Substitutions in a nanobody against a putative nickel-responsive regulator

The target was a putative nickel-responsive regulator from Thermoplasmata.

Target sequence: MPSVVRFGVSLEPELLRRFDKIIRKRGYSNRSEAIRDLIRKALVEEEISQPEKKIVGVLSIVYDHDFSDITHKLLHIQHSQHSKVRSTMHIHLDEKNCLEVLVVEGKTSEIKSFADRIQSLKGVKYSKMSLFVPP

Starting nanobody, numbered sequentially along the chain: QVQLVESGGGLVQAGGSLRLSCAASGFTSPIVLMAWYRQAPGKEREWVAAIGMLLGTTRYADSVKGRFTISRDNAKNTVYLQMNSLKPEDTAVYYCNVLQMPAIGILELYWGQGTQVTVSA

Here is the predicted structure of the unmutated complex.
Amino acid sequence: MPSVVRFGVSLEPELLRRFDKIIRKRGYSNRSEAIRDLIRKALVEEEISQPEKKIVGVLSIVYDHDFSDITHKLLHIQHSQHSKVRSTMHIHLDEKNCLEVLVVEGKTSEIKSFADRIQSLKGVKYSKMSLFVPP
Amino acid sequence: QVQLVESGGGLVQAGGSLRLSCAASGFTSPIVLMAWYRQAPGKEREWVAAIGMLLGTTRYADSVKGRFTISRDNAKNTVYLQMNSLKPEDTAVYYCNVLQMPAIGILELYWGQGTQVTVSA
């Protein structure tokens, strides 16, 4: 079997001209590179359109350790929820501030709910959620 | 600046119709999916419908199939939810959700502020 497969497409001339203009503007080397990226994006779009699809979230928070109950509330949320916390990392940044990184797996809405509960805790100064589609 | 503007909510009698809209602006990467979620009092937020921005593939929760239709206007970066044959069980705050993919396999998630839909018996 060849490592690549070739196929042809028929396009209206004006449509192709506009596509080629976008290709040059976006810095693609050729049409095949651009089409390959469009196909990859379409496949990911189809995957994530499934509401039951589990994705990976990485929630990073910086919080004030001196707020009463924040550490206990963090542990309670991690242990008492149906969330799939896969791992955590805790770093003392200084005498007051801690960085917590939580790796969670779940549906988009579950990860949102989990992040909202944590981000609303008193003492949380910064937070960021990064989301990844498992290969 | 990223903005999601939801509109079209309101009070309607059972059997009636409403059309929600969500206009997205300020996004610097392609939007790959727009979806509607809803949250009734005392319940968890639940998915309602989604539309893919490249292929236009639509998906619906079983509870709304045949009654709700999601559609898009890509020129305006706007998604609509046509809700027909409304039931009291459809009463909820409806949230627009946008998934952006700045790199393949990496997602960014945005939520609107919500629009109230109330269906009276």
């Amino acid at each position: 079997m060849p490592s690549v497969v070739r196929f042809g497409v028929s396009l209206e001339p004006e449509l192709l001209r506009r596509f080629d203009k976008i290709i040059r503007k976006r810095g693609y080397s050729n049409r095949s590179e651009a089409i390959r990226d469009l196909i990859r994006k379409a496949l990911v779009e189809e995957e994530i359109s499934q509401p039951e699809k589990k994705i990976v979230g990485v929630l990073s928070i910086v919080y004030d350790h001196d707020f009463s109950d924040i550490t206990h509330k963090l542990l309670h949320i991690q242990h008492s929820q149906h969330s799939k916390v896969r791992s955590t990392m805790h770093i003392h940044l200084d005498e007051k501030n801690c960085l917590e990184v939580l790796v969670v797996e779940g549906k988009t809405s579950e990860i949102k709910s989990f992040a909202d509960r944590i981000q609303s805790l008193k003492g949380v100064k910064y937070s960021k959620m990064s989301l990844f589609v498992p290969p | 600046q990223v903005q999601l503007v939801e509109s079209g909510g309101g009070l309607v009698q059972a059997g009636g119709s409403l059309r929600l809209s969500c206009a997205a602006s300020g996004f610097t990467s392609p939007i790959v999916l727009m979806a509607w979620y809803r949250q009734a009092p005392g319940k968890e937020r639940e998915w309602v419908a989604a539309i893919g921005m490249l292929l236009g593939t639509t998906r619906y929760a079983d509870s709304v199939k045949g009654r709700f239709t999601i559609s898009r206007d890509n020129a305006k970066n706007t998604v609509y939810l046509q809700m027909n044959s409304l039931k009291p069980e459809d009463t909820a705050v409806y949230y627009c959700n946008v998934l952006q993919m700045p790199a393949i396999g990496i997602l960014e998630l945005y939520w609107g502020q919500g629009t109230q839909v109330t269906v009276s018996a």

All structures and effects described here were computed, and none was measured.

The first step, G56H in CDR2, was predicted to be helpful. Both glycine and histidine only grazed the target's Glu45, so the contacts did not explain the gain. This variant became the working design.

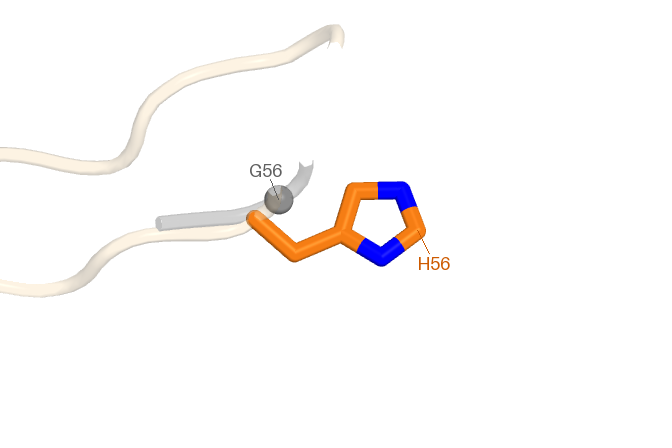
G56H, with no target residue near enough to draw; close-ups show old side chains in gray, new ones in orange and target residues in blue. Throughout, dashed lines are the polar contacts of just the one model drawn; the description keeps to bonds found in a majority of the models.

L54I+L107D brought a large predicted loss, and the working design was kept. Leu54 in CDR2 had rested on the target's Lys41 and Ala42. Leu107 in CDR3 had nestled among the target's Ile48, Leu131 and Val133, with a backbone hydrogen bond to Leu131. The variant could not be placed reliably. A charge in that nonpolar patch was the likelier cause, though the effects were not separated.

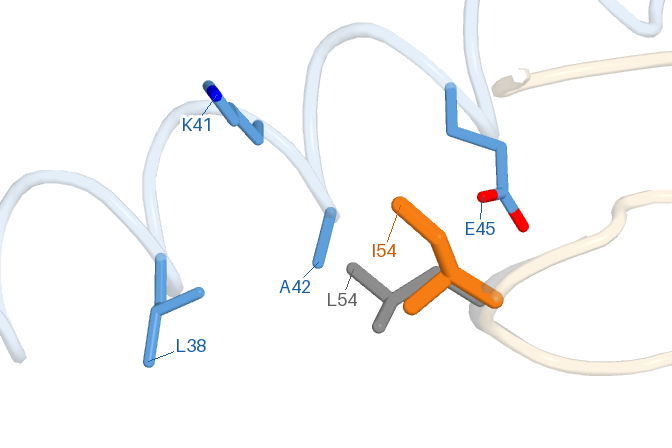
L54I overlaid on the earlier pose, near target Leu38, Lys41, Ala42 and Glu45.

With G52L+L107P, the modelled interface deteriorated sharply, and the pair was dropped. Gly52 in CDR2 had just brushed the target's Glu45. No dependable pose emerged, but leucine may have crowded that spot, while proline lacks the amide hydrogen that could sustain backbone pairing with the target's Leu131.

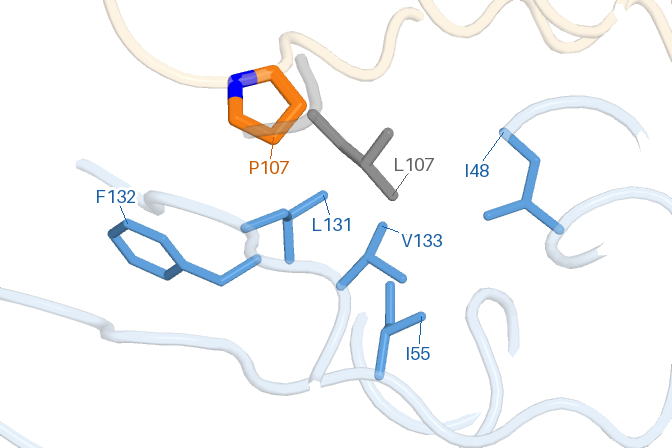
L107P overlaid on the earlier pose, near target Ile48, Leu131 and Val133.

L107Y alone was predicted to weaken binding greatly and was discarded. The pose became uncertain, suggesting that the space Leu107 had filled among the target's Ile48, Leu131 and Val133 could not accommodate a large, polar-tipped ring.

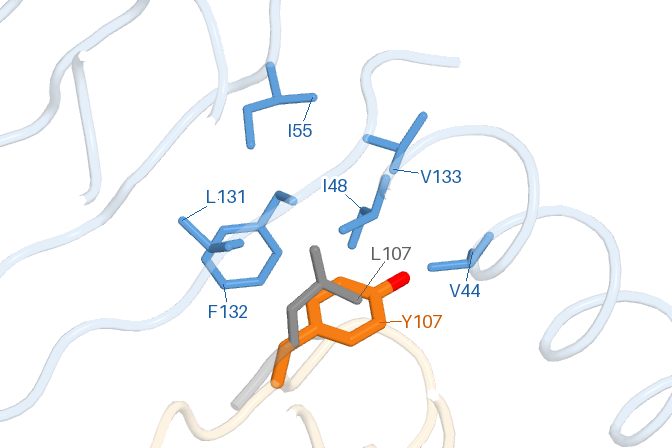
L107Y with target Val44, Ile48, Ile55, Leu131 and Val133.

The modelled interaction got much weaker with V32L+L55E, so neither was kept. Val32 in CDR1 had touched the target's Ile48, and Leu55 in CDR2 had lain against the target's Ala42 and Glu45. There was no trustworthy new pose. Glutamate may have been repelled by the target's Glu45 and Glu46, although the larger residue at 32 could have contributed.

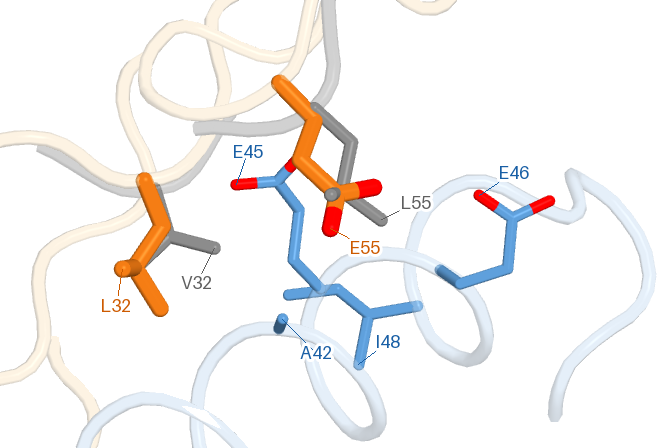
V32L+L55E overlaid on the earlier pose, near target Ala42, Glu45, Glu46 and Ile48.

L54R+L55G was predicted to be very harmful and was set aside. Both leucines had covered the target helix around Ala42 while their backbones hydrogen-bonded to its Glu45. The variant found no convincing placement, perhaps because arginine sat near the target's Lys41 and glycine removed packing and loosened the loop.

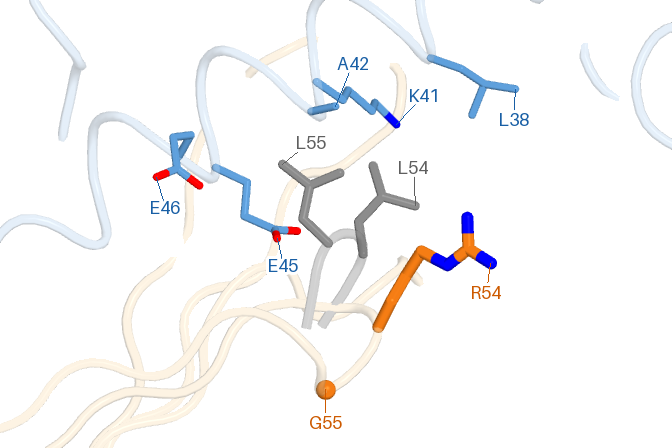
L54R+L55G overlaid on the earlier pose, near target Lys41, Ala42, Glu45 and Glu46.

A large predicted loss followed R59N+M101D, leaving the working design unchanged. Arg59 in CDR2 had formed a salt bridge with the target's Glu46 and a hydrogen bond with its Ser49. Met101 in CDR3 had packed against the target's Lys41 and Val44. The new pose was unreliable, but asparagine cannot form a salt bridge and aspartate is a poor partner for valine, so either could have been responsible.

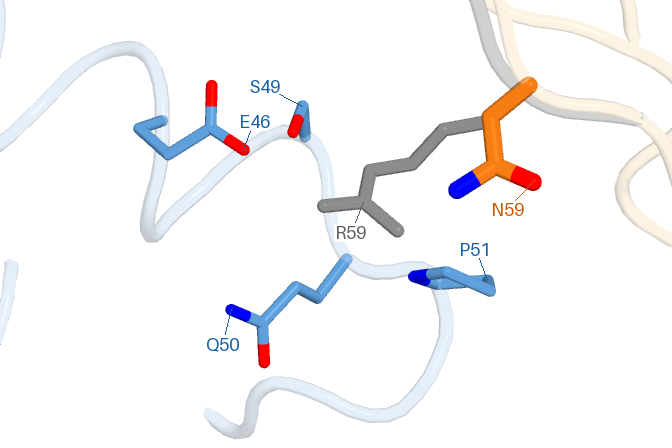
R59N overlaid on the earlier pose, near target Glu46, Ser49, Gln50 and Pro51.

L33P+L55F was predicted to weaken binding severely and was not retained. Leu33 in CDR1 had leaned on the target's Ser49, and Leu55 on the target's Ala42 and Glu45. With no firm pose to inspect, both a backbone distorted by proline and an oversized phenylalanine remained plausible explanations.

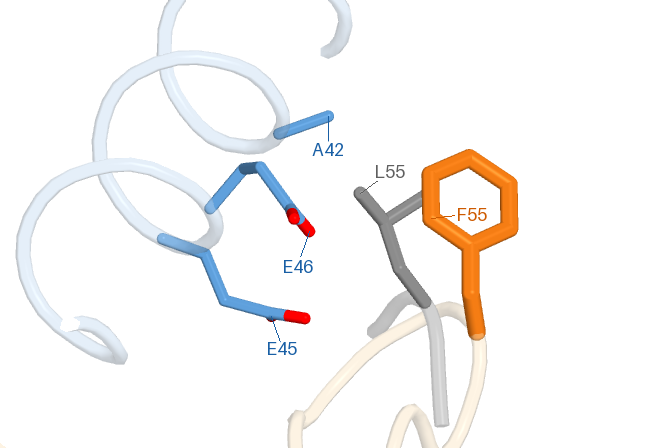
L55F overlaid on the earlier pose, near target Ala42, Glu45 and Glu46.

M53I+L107A was predicted to be harmless but no real improvement, so it was not adopted. In CDR2, Ile53 made a backbone hydrogen bond to the target's Glu45, which Met53 had only skimmed. Ala107 gave up leucine's packing but preserved the backbone bond to the target's Leu131. That bond may have mattered more than side-chain bulk, or new contacts from framework Tyr37 and Arg45 may have compensated.

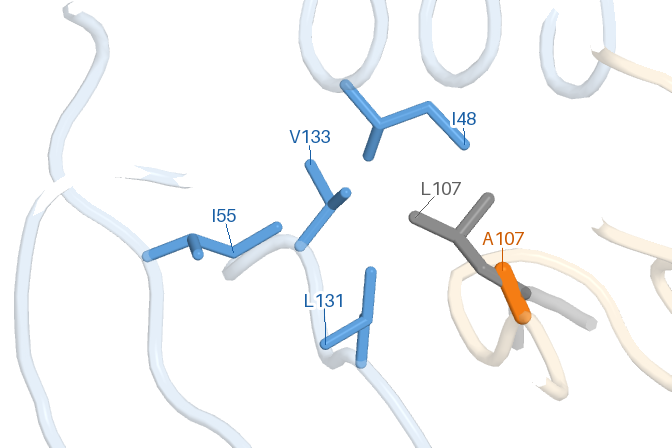
L107A with target Ile48, Ile55, Leu131 and Val133.

The modelled interface improved with V32H+L54I, which became the working design. His32 gave up valine's contact with the target's Ile48 and only brushed the target's Lys41 and Glu45. Ile54 kept leucine's contacts and added packing on Glu45, while the binder's Leu55 lost its own packing there and Thr57 settled against the target's Glu46. A better fit along this helix was possible, but neither substitution could be credited alone. The result did point to L107D as the trouble in L54I+L107D.

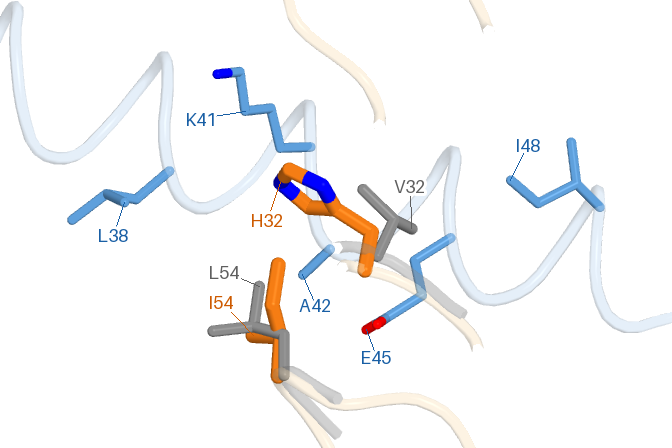
V32H+L54I with target Leu38, Lys41, Ala42, Glu45 and Ile48.

L107I left the modelled interaction essentially unchanged, and leucine stayed. Isoleucine lost the contact with the target's Ile48 but kept those with its Ile55, Leu131 and Val133, along with the backbone bond. A nonpolar side chain of the same size apparently served about as well.

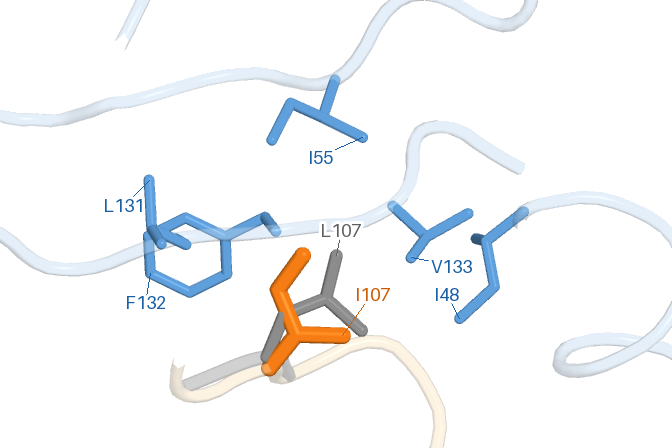
L107I with target Ile48, Ile55, Leu131 and Val133.

L33T+G105P was predicted to be very harmful and was rejected. Leu33 had packed on the target's Ile48 and Ser49, and Gly105 in CDR3 had shared a backbone hydrogen bond with the target's Val133. The resulting pose was doubtful. Proline may have disrupted that pairing, and threonine offered less nonpolar surface than leucine.

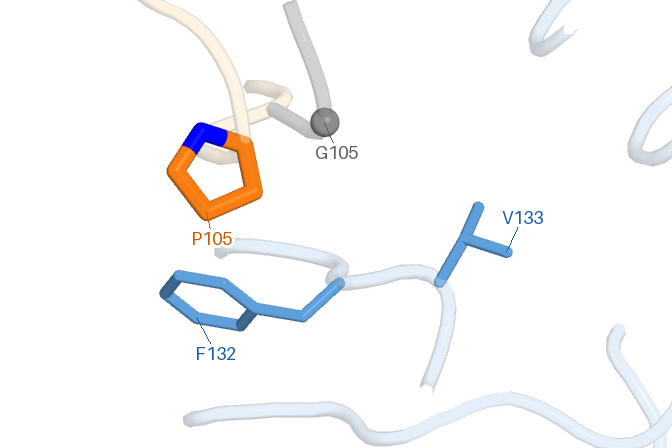
G105P with target Phe132 and Val133.

G105R was predicted to strengthen binding and joined the working design. Arginine preserved glycine's backbone bond to the target's Val133 and added packing on the target's Val44 and Val133, a salt bridge with its Glu47 and a hydrogen bond to the backbone of its Pro134. The gain probably arose because a long, positively charged side chain could reach partners that glycine had left unused.

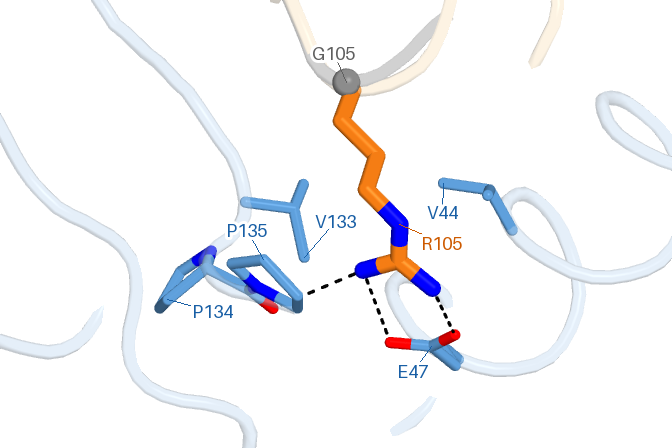
G105R with target Val44, Glu47, Val133, Pro134 and Pro135.

G52R made the modelled interaction much weaker, so glycine remained. Where Gly52 had hardly met the target, arginine packed on its Glu45, Glu46 and Ser49 and formed a salt bridge with Glu46. However, the binder's Met53 and Leu55 both lost their backbone hydrogen bonds to Glu45. The added bulk seemed to displace CDR2, at a cost the salt bridge could not repay.

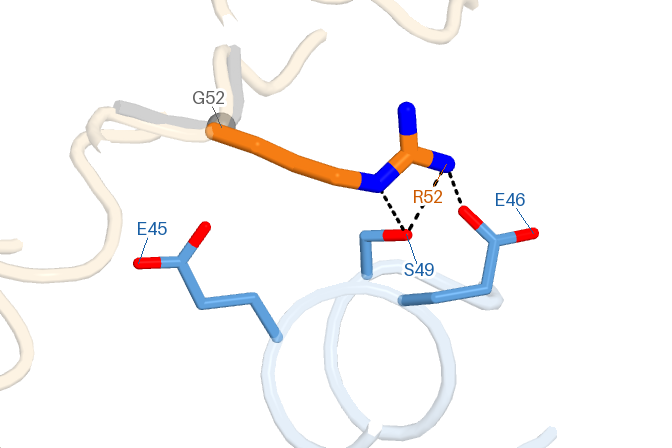
G52R with target Glu45, Glu46 and Ser49.

For G52V+L107T, the modelled interface deteriorated badly, and the pair was abandoned. No credible pose was found. Valine put bulk where Gly52 had sat beside the target's Glu45, consistent with crowding by leucine and arginine there. Threonine may also have suited the target's nonpolar Ile55, Leu131 and Val133 less well than Leu107 had.

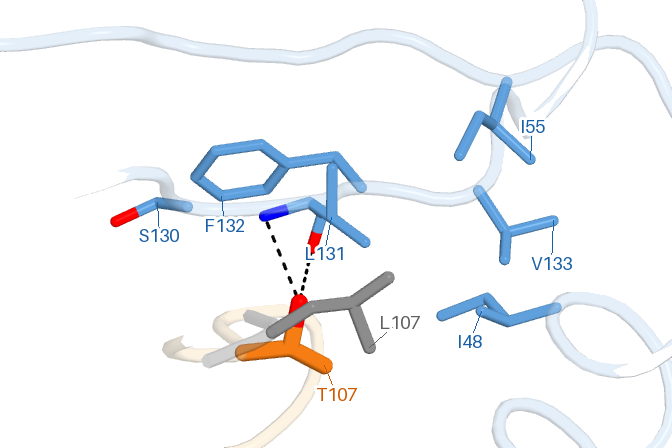
L107T with target Ile48, Ile55, Leu131 and Val133.

H32N+I54R produced a large predicted loss and was not carried forward. Asn32 hydrogen-bonded to the target's Glu45, which histidine had only grazed, and Arg54 formed a salt bridge with it. Yet Ile54's packing on the target helix disappeared, as did the backbone bonds from binder positions 53, 54 and 55 to Glu45. The new side-chain bonds appeared to be poor replacements for that arrangement.

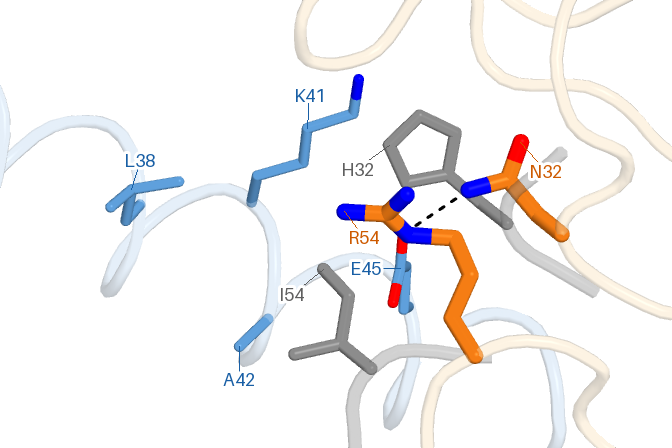
H32N+I54R with target Leu38, Lys41, Ala42 and Glu45.

The best design overall carried V32H+L54I+G56H+G105R. Its interface was modelled with confidence, and it showed a large predicted gain over the starting nanobody.

Final sequence: QVQLVESGGGLVQAGGSLRLSCAASGFTSPIHLMAWYRQAPGKEREWVAAIGMILHTTRYADSVKGRFTISRDNAKNTVYLQMNSLKPEDTAVYYCNVLQMPAIRILELYWGQGTQVTVSA

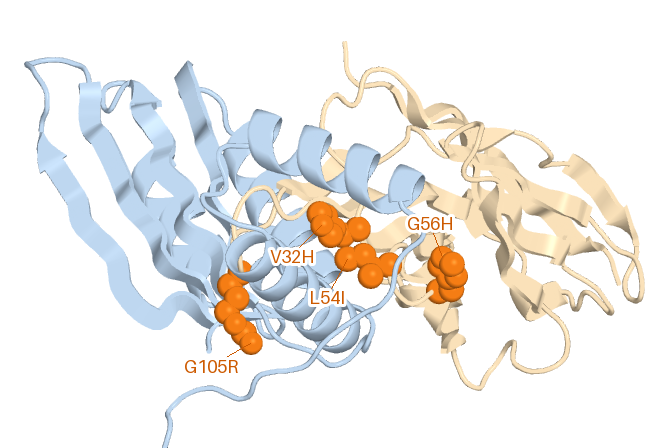
The final complex, with the target in pale blue, the binder in pale orange and the substituted side chains as orange spheres.

Against this target, the predictions favored preserving two sets of backbone hydrogen bonds. The first ran from binder positions 53 to 55 to the target's Glu45. It fared best with glycine at 52 and aliphatic side chains at 54 and 55 covering the target's Ala42, while the binder's Arg59 paired with the target's Glu46. The second joined binder positions 105 and 107 to the target's Val133 and Leu131. Here the predictions favored arginine at 105, reaching the target's Glu47, and a small or medium nonpolar side chain at 107.

Around these anchors, the binder's Leu33 and Met101 supplied nonpolar packing. Histidine at 56 was favored for unclear reasons, and histidine at 32 only in company with Ile54. The predictions argued against added bulk at 52, tyrosine at 107 and salt bridges gained at the expense of the backbone bonds to the target's Glu45. On the weaker evidence of paired substitutions, they also disfavored proline at 33, 105 or 107, charge at 54, 55, 101 or 107, and giving up Arg59.